Scientist: The target is a fructosamine kinase family protein from Burkholderiales, possibly a single domain. An antibody Fv is modelled against a helix, an aromatic loop and nearby strands.

Target: MEHTADEHVKYKGYTIFPMPSLSAGELWFGGYEITKDGTPVCVRKNIFPGFFYSEAAWVDSIEHAKIEIDNLAM

Starting Fv: VH: EVQLVQSGAEVKKPGSSVKVSCKASGGTFSNYDISWVRQAPGQGLEWMGGIFISSGITNYAQKFQGRVTITADESTSTAYMELSSLRSEDTAVYYCARGNILTPDRKVSWGQGTLVTVSS VL: NFMLTQPHSVSESPGKTVTISCTRSSGDTGGLLAYWYQQRPGSAPTTVIYRNSNRASGVPDRFSGSIDSSSNSASLTISGLKTEDEADYYCQSIDVRSDNVVFGGGTKLTVL

The predicted pose of the binder on its target:
Amino acid sequence: MEHTADEHVKYKGYTIFPMPSLSAGELWFGGYEITKDGTPVCVRKNIFPGFFYSEAAWVDSIEHAKIEIDNLAM
Amino acid sequence: EVQLVQSGAEVKKPGSSVKVSCKASGGTFSNYDISWVRQAPGQGLEWMGGIFISSGITNYAQKFQGRVTITADESTSTAYMELSSLRSEDTAVYYCARGNILTPDRKVSWGQGTLVTVSS
Amino acid sequence: NFMLTQPHSVSESPGKTVTISCTRSSGDTGGLLAYWYQQRPGSAPTTVIYRNSNRASGVPDRFSGSIDSSSNSASLTISGLKTEDEADYYCQSIDVRSDNVVFGGGTKLTVL
Repeated sequence: MEHTADEHVKYKGYTIFPMPSLSAGELWFGGYEITKDGTPVCVRKNIFPGFFYSEAAWVDSIEHAKIEIDNLAM
Repeated sequence: EVQLVQSGAEVKKPGSSVKVSCKASGGTFSNYDISWVRQAPGQGLEWMGGIFISSGITNYAQKFQGRVTITADESTSTAYMELSSLRSEDTAVYYCARGNILTPDRKVSWGQGTLVTVSS
Repeated sequence: NFMLTQPHSVSESPGKTVTISCTRSSGDTGGLLAYWYQQRPGSAPTTVIYRNSNRASGVPDRFSGSIDSSSNSASLTISGLKTEDEADYYCQSIDVRSDNVVFGGGTKLTVL
């Protein structure tokens, strides 16, 4: 996955790349990629619920990614 | 570059309705959300609601629920905001704004604004 | 919805640096996504910063945006202040719980 410098969030030594997408039904659904030191860790897509604003899906993507990272850091 | 051109200024009496138009040019209308934001004289920006053009799905601020209706006509690339039961505190400049869903910059483009004056 | 609080006004001399804050009022620990708009008197707002730190096309690089998670706030920083920077500045975010747009109250910047 190719990422721009402006579309990532750092969290507990991981990098989160939010990837909301417009899906069937014309709503935005969350998604993300997580890397650690440039190495892919996971990719998640089609995270429910859908949102009217892509910005809401962007924030939701980060929240889901942080939860996943917290579980990895255990 | 997308441009948003709004209908002209209006003077309304309390209790009436106003319908403001917002015509988009220079882009694909159906893949955009159009939001409506108002600004009372000397006051800040206040979000009213929006519409996702291709689905017709709307999203309204609770404050305006029941008084605002947002619609769109894809064939004319025009969005509309109708505010009913007007009161003097509804006097404001009404802006339409468009998110650029399909470009990396996600920049918001703003219409020029429409002054609506509600006076007895 | 959460609220966004901005100072009512800030002032600084030409050539200096100013920072305009935008603080989220709730105990919400979710990510803060901020947009910044400039509005000159009699004009529509224009986008300065989108998605926290990205300058909109045509915006000088002396404008920068940042997020401070520890203070639950966003900031707009303008260095090398010019008299044409005198305007009202609004921050805007989105409340994920309601899928609603939230604006800050606005800040009048005066360049003395």

Colleague: All the structures and binding effects here are computed, not measured. Antibody residues are marked VH or VL and numbered sequentially along each chain; unmarked residues are the target's.

Scientist: How do VH Ser35Pro and VH Phe52Leu together affect recognition? The serine hydrogen-bonds to Tyr53, and the phenylalanine touches target Leu22, Glu26 and Phe52.

Colleague: Predicted recognition suffers. Proline loses the hydrogen bond, and leucine keeps only target Phe52. Either could be responsible. The start remains our reference, which only a better variant replaces.

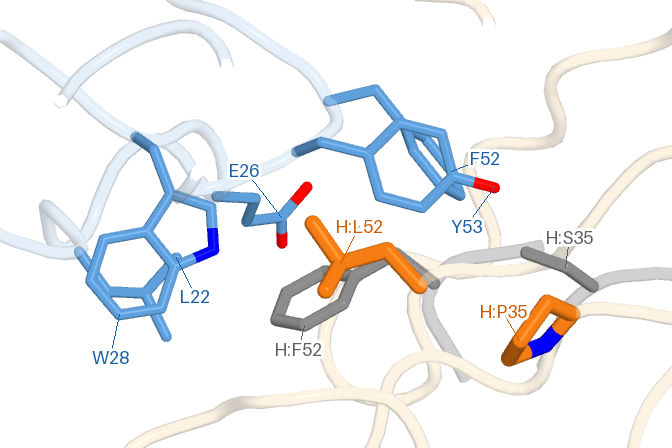
VH Ser35Pro and VH Phe52Leu near target Phe52 and Tyr53, with old side chains gray, new ones orange and target residues blue. These views use one predicted model apiece and draw its polar contacts as dashes; the description keeps to bonds found in a majority of the models.

Scientist: VL Ile94 rests against Tyr53, Glu55 and Ala56. Does VL Ile94Leu make the association less stable?

Colleague: Yes, modelled stability falls. Leucine touches the same residues, so the contacts don't explain it.

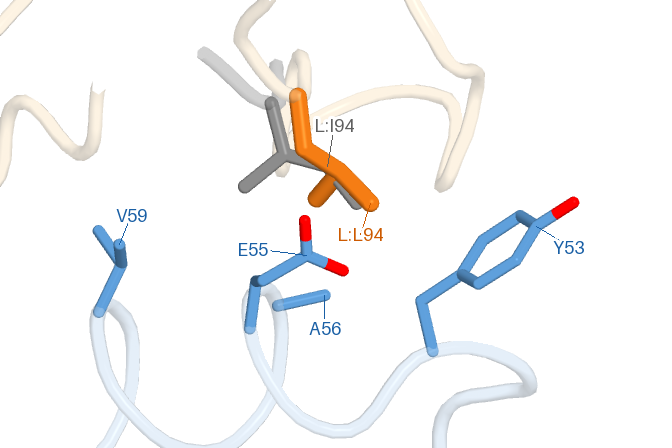
VL Ile94Leu beside Tyr53, Glu55 and Ala56.

Scientist: VL Asp99 touches Phe51 and Phe52 and hydrogen-bonds to the backbone of Phe52 and Tyr53. Will the target be bound less tightly after VL Asp99Val?

Colleague: Yes, less tightly, by prediction. Valine makes no lasting contact, the pose shifts, and Tyr53 loses its hydrogen bonds to VH Ser35 and VH Trp47. The carboxylate probably anchors this loop.

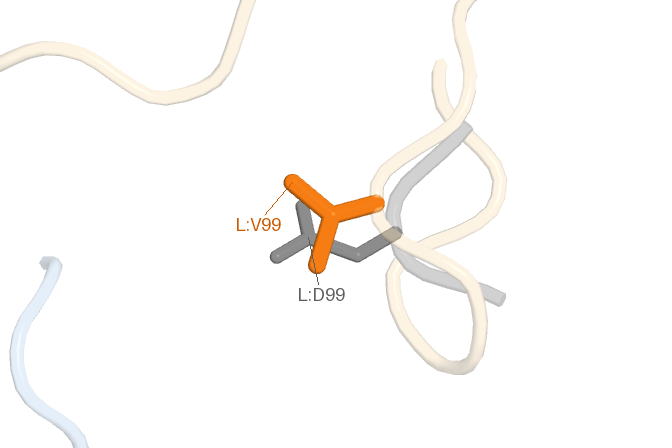
VL Asp99Val, with the old binder overlaid on the new pose.

Scientist: Back to VH Phe52, against target Leu22, Glu26 and Phe52. Does VH Phe52Ile reduce affinity?

Colleague: No, predicted affinity increases, making this the reference. Isoleucine touches only target Phe52, while VH Ile57 gains Glu26. A compact, beta-branched side chain may fit better, though the earlier leucine, paired with proline, offers no clean comparison.

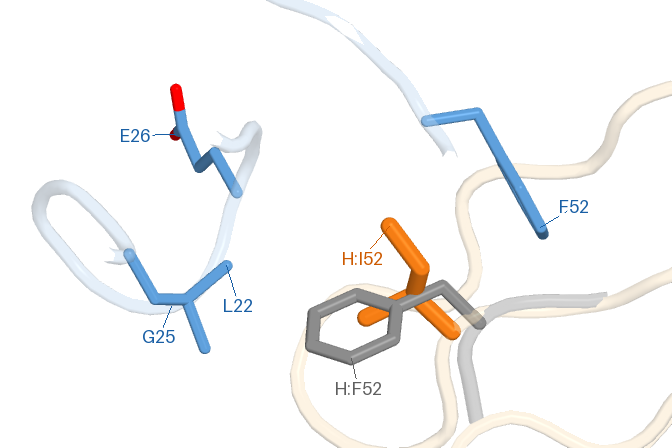
VH Phe52Ile near target Leu22, Glu26 and Phe52.

Scientist: VH Gly99 has no consistent contact. Could VH Gly99Arg give a tighter hold?

Colleague: Yes, the computed hold tightens, and this becomes the reference. The pose adjusts, with arginine lying against Tyr53 and forming a salt bridge to Glu55. Its long, positively charged side chain probably suits an aromatic ring beside an acid.

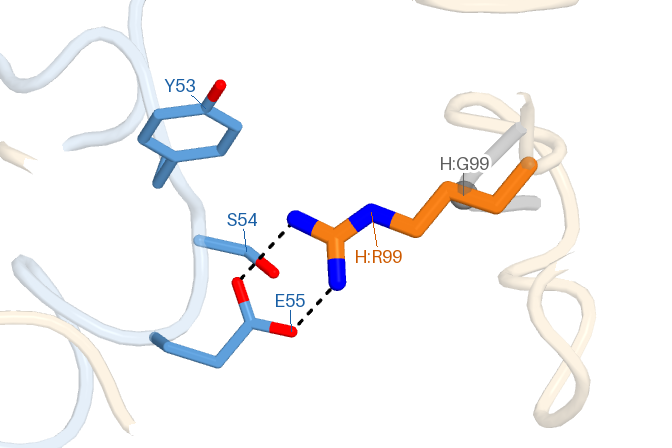
VH Gly99Arg beside Tyr53, Ser54 and Glu55.

Scientist: VL Gly31 grazes Trp58, Val59 and Ile62. Would dropping VL Gly31Pro from the panel mean missing a better binder?

Colleague: No, predicted binding is about the same. Proline sits more firmly against those residues, but VH Ser54 and VH Ser55 lose hydrogen bonds to Glu26, possibly offsetting that.

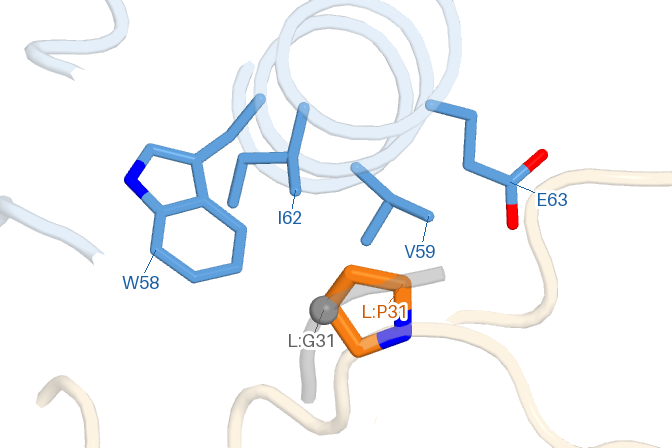
VL Gly31Pro near Trp58, Val59 and Ile62.

Scientist: What does VL Asp99Gly do to recognition, given that aspartate's bonds to the loop backbone?

Colleague: Predicted recognition suffers badly, and no reliable bound arrangement emerges. Removing the carboxylate and adding flexibility plausibly undoes the anchor.

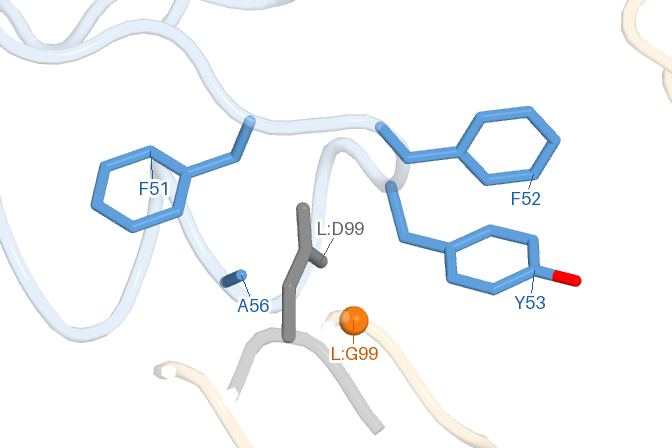
VL Asp99Gly with Phe51, Phe52 and Tyr53.

Scientist: Does pairing VH Arg99Gln with VL Asp99Ser destabilise the association? The arginine meets Tyr53 and Glu55, and the aspartate holds the loop.

Colleague: Yes, modelled stability drops sharply. Glutamine has no dependable contact, and serine only brushes Phe52 and Tyr53. In the shifted pose, VH Arg106 and VL Arg51 pair with Glu55, apparently without compensating. The two mutations' effects can't be separated.

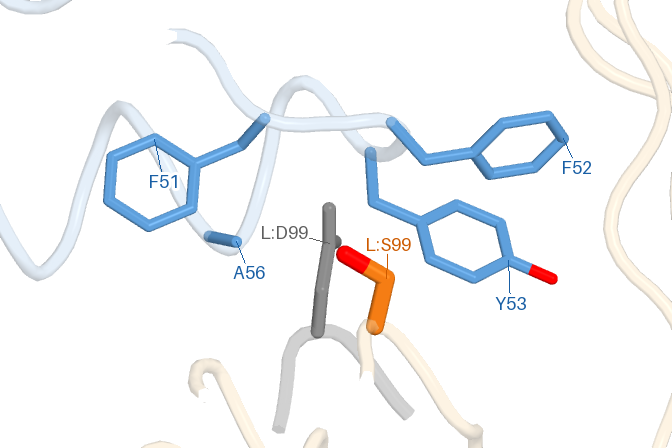
VL Asp99Ser near Phe51, Phe52 and Tyr53.

Scientist: VH Thr58 hardly reaches target Phe52. Will binding be less tight after VH Thr58Leu?

Colleague: No, it's expected to be about as tight. Leucine hardly reaches it either, suggesting a peripheral position.

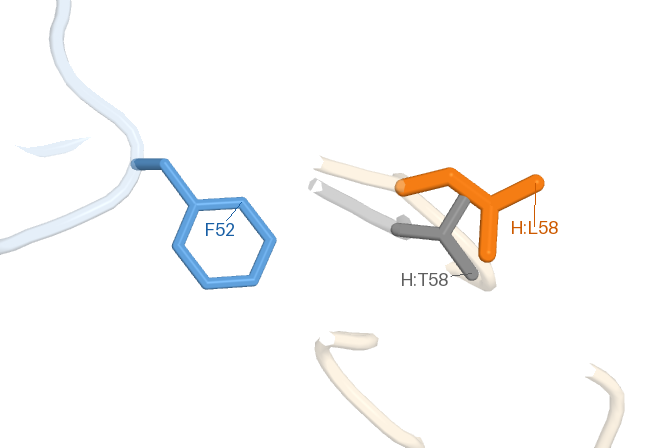
VH Thr58Leu near target Phe52.

Scientist: Does VH Ser35Ile, replacing a hydrogen-bond partner of Tyr53, reduce affinity?

Colleague: Yes, computed affinity falls steeply. Isoleucine presses against Tyr53, which gains a hydrogen bond to VH Asn59. As the proline variant also hints, this spot probably needs a small polar partner for the tyrosine hydroxyl.

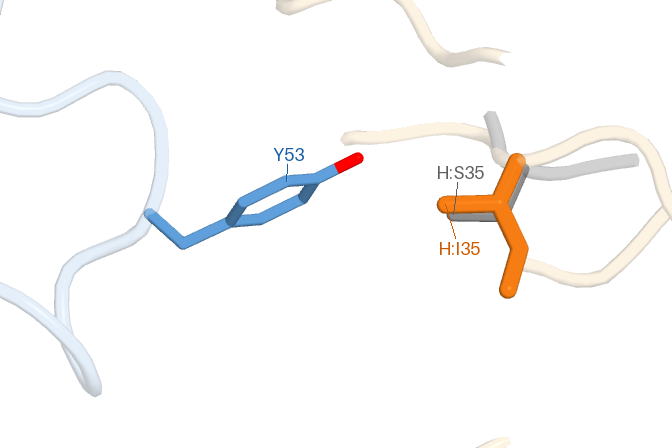
VH Ser35Ile beside Tyr53.

Scientist: VH Ile57 touches Leu27 and target Phe52, and VL Val101 touches Tyr53. Could VH Ile57Thr with VL Val101Trp tighten the hold?

Colleague: No, the predicted hold stays similar. Threonine gives up Leu27. Tryptophan lies against Tyr53 and hydrogen-bonds to it, while VH Trp47 loses its own bond there. Gains and losses may cancel.

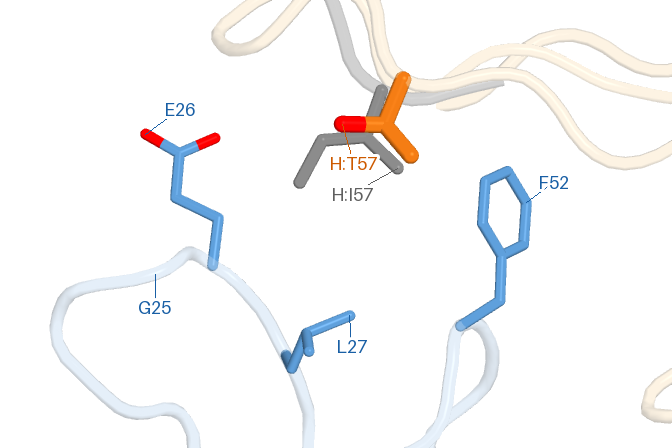
VH Ile57Thr near target Glu26, Leu27 and Phe52.

Scientist: VH Gly50 skims target Phe52 and Tyr53, and VH Ser54 hydrogen-bonds to Glu26. Would skipping VH Gly50Ser with VH Ser54Ile cost us a better binder?

Colleague: No, predicted binding declines greatly. The new serine contacts both aromatics and hydrogen-bonds to Tyr53, but Tyr53 loses its bonds to VH Ser35 and VH Trp47. Isoleucine lets go of Glu26. Crowding around the tyrosine, the lost Glu26 bond, or both could be responsible.

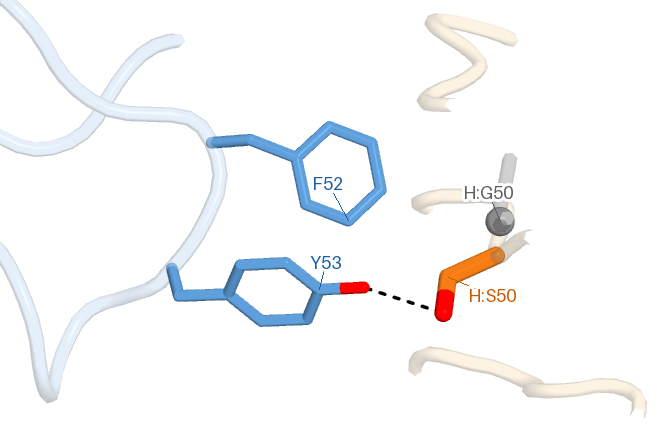
VH Gly50Ser beside target Phe52 and Tyr53.

Scientist: VL Leu33 sits against Glu55 and Trp58. Can you explain how VL Leu33Tyr affects recognition?

Colleague: Modelled recognition suffers. Tyrosine keeps both contacts and adds a hydrogen bond to Glu7, yet the VH bonds to Glu26 disappear. The larger ring may nudge the whole Fv.

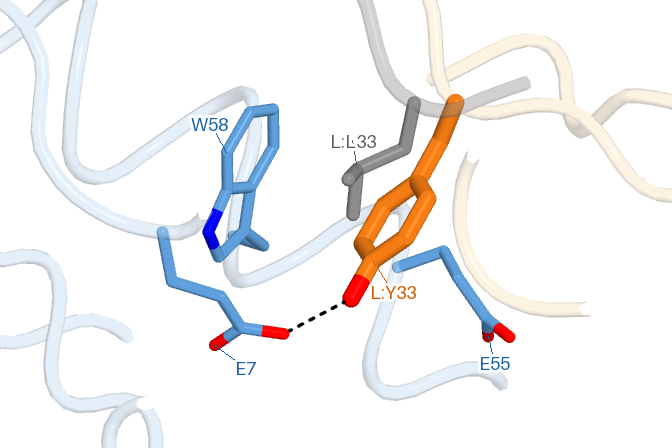
VL Leu33Tyr with Glu7, Glu55 and Trp58.

Scientist: VL Gly31 still grazes the helix, and VL Val101 touches Tyr53. Does VL Gly31Thr with VL Val101Trp make the association less stable?

Colleague: No, it's predicted to be more stable, and this becomes the reference. Threonine settles against Val59 and Ile62, and tryptophan again takes over VH Trp47's hydrogen bond to Tyr53. Fuller packing may outweigh the hydrogen bonds lost at Glu26. Neither mutation is isolated, though, and both the earlier tryptophan pair and VL Gly31Pro come out neutral.

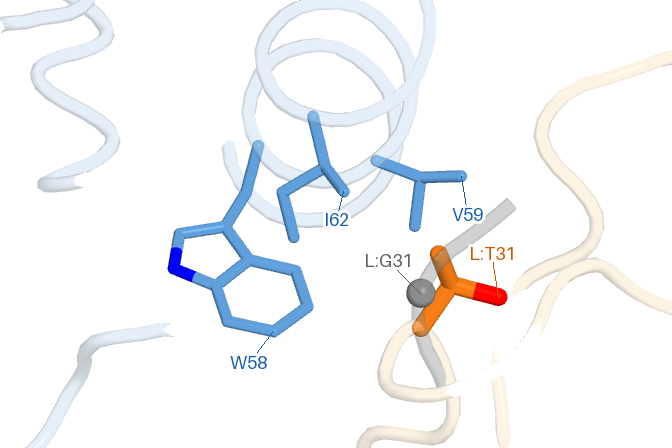
VL Gly31Thr near Trp58, Val59 and Ile62.

Scientist: VH Ile101 lightly contacts Leu22 and Trp28. Does VH Ile101Val reduce affinity?

Colleague: No, computed affinity seems steady. Valine's contacts are just as faint, so the missing carbon probably matters little.

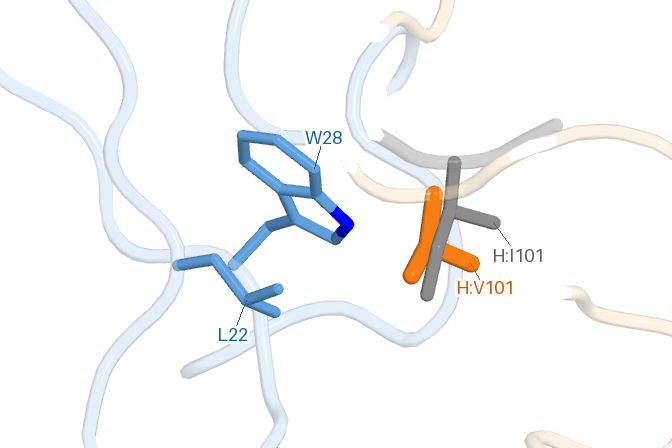
VH Ile101Val near Leu22 and Trp28.

Scientist: VL Arg51 forms a salt bridge with Glu7. Could VL Arg51Lys give a tighter hold?

Colleague: No, the expected hold stays similar. Lysine scarcely reaches Glu7, suggesting that the bridge contributes little.

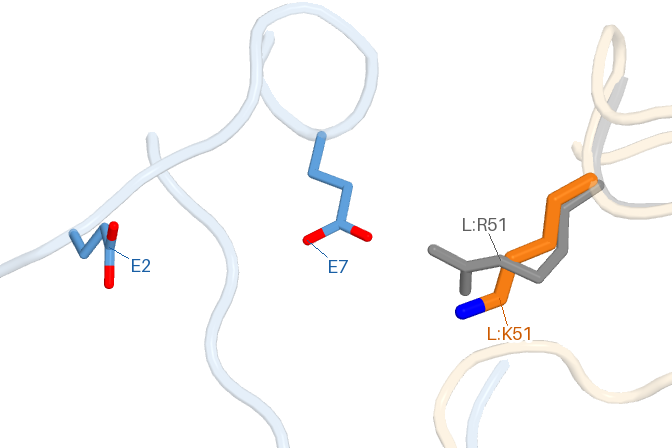
VL Arg51Lys near Glu2 and Glu7.

Scientist: Which variant is best overall?

Colleague: The one carrying VH Phe52Ile, VH Gly99Arg, VL Gly31Thr and VL Val101Trp. It has a confidently modelled interface and is predicted to bind far better than the start.

Its sequence: VH: EVQLVQSGAEVKKPGSSVKVSCKASGGTFSNYDISWVRQAPGQGLEWMGGIIISSGITNYAQKFQGRVTITADESTSTAYMELSSLRSEDTAVYYCARRNILTPDRKVSWGQGTLVTVSS VL: NFMLTQPHSVSESPGKTVTISCTRSSGDTGTLLAYWYQQRPGSAPTTVIYRNSNRASGVPDRFSGSIDSSSNSASLTISGLKTEDEADYYCQSIDVRSDNWVFGGGTKLTVL

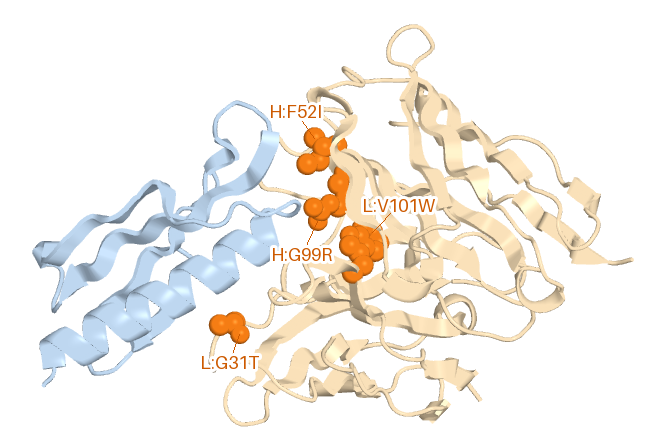
The final complex, with the target pale blue, the binder pale orange and mutated side chains as orange spheres.

Scientist: So what does this target want from a binder?

Colleague: The predictions favor a precise fit around target Phe52, Tyr53 and Glu55. That means VL Asp99 bonding to the loop backbone, small polar VH Ser35 meeting the tyrosine, and long, positive VH Arg99 spanning the tyrosine and the acid. Beta-branched hydrophobic side chains, VH Ile52 and VL Ile94, suit the surrounding packing. VL Thr31 on the helix and VL Trp101 at Tyr53 are favored as a pair.

There seems to be some freedom at VH Thr58, VH Ile101 and VL Arg51. The predictions argue against replacing VL Asp99 or VH Ser35, swapping VL Leu33 for tyrosine, or enlarging VH Gly50 and VH Ser54 together. An added hydrogen bond is not expected to be enough when the fit around it is disturbed.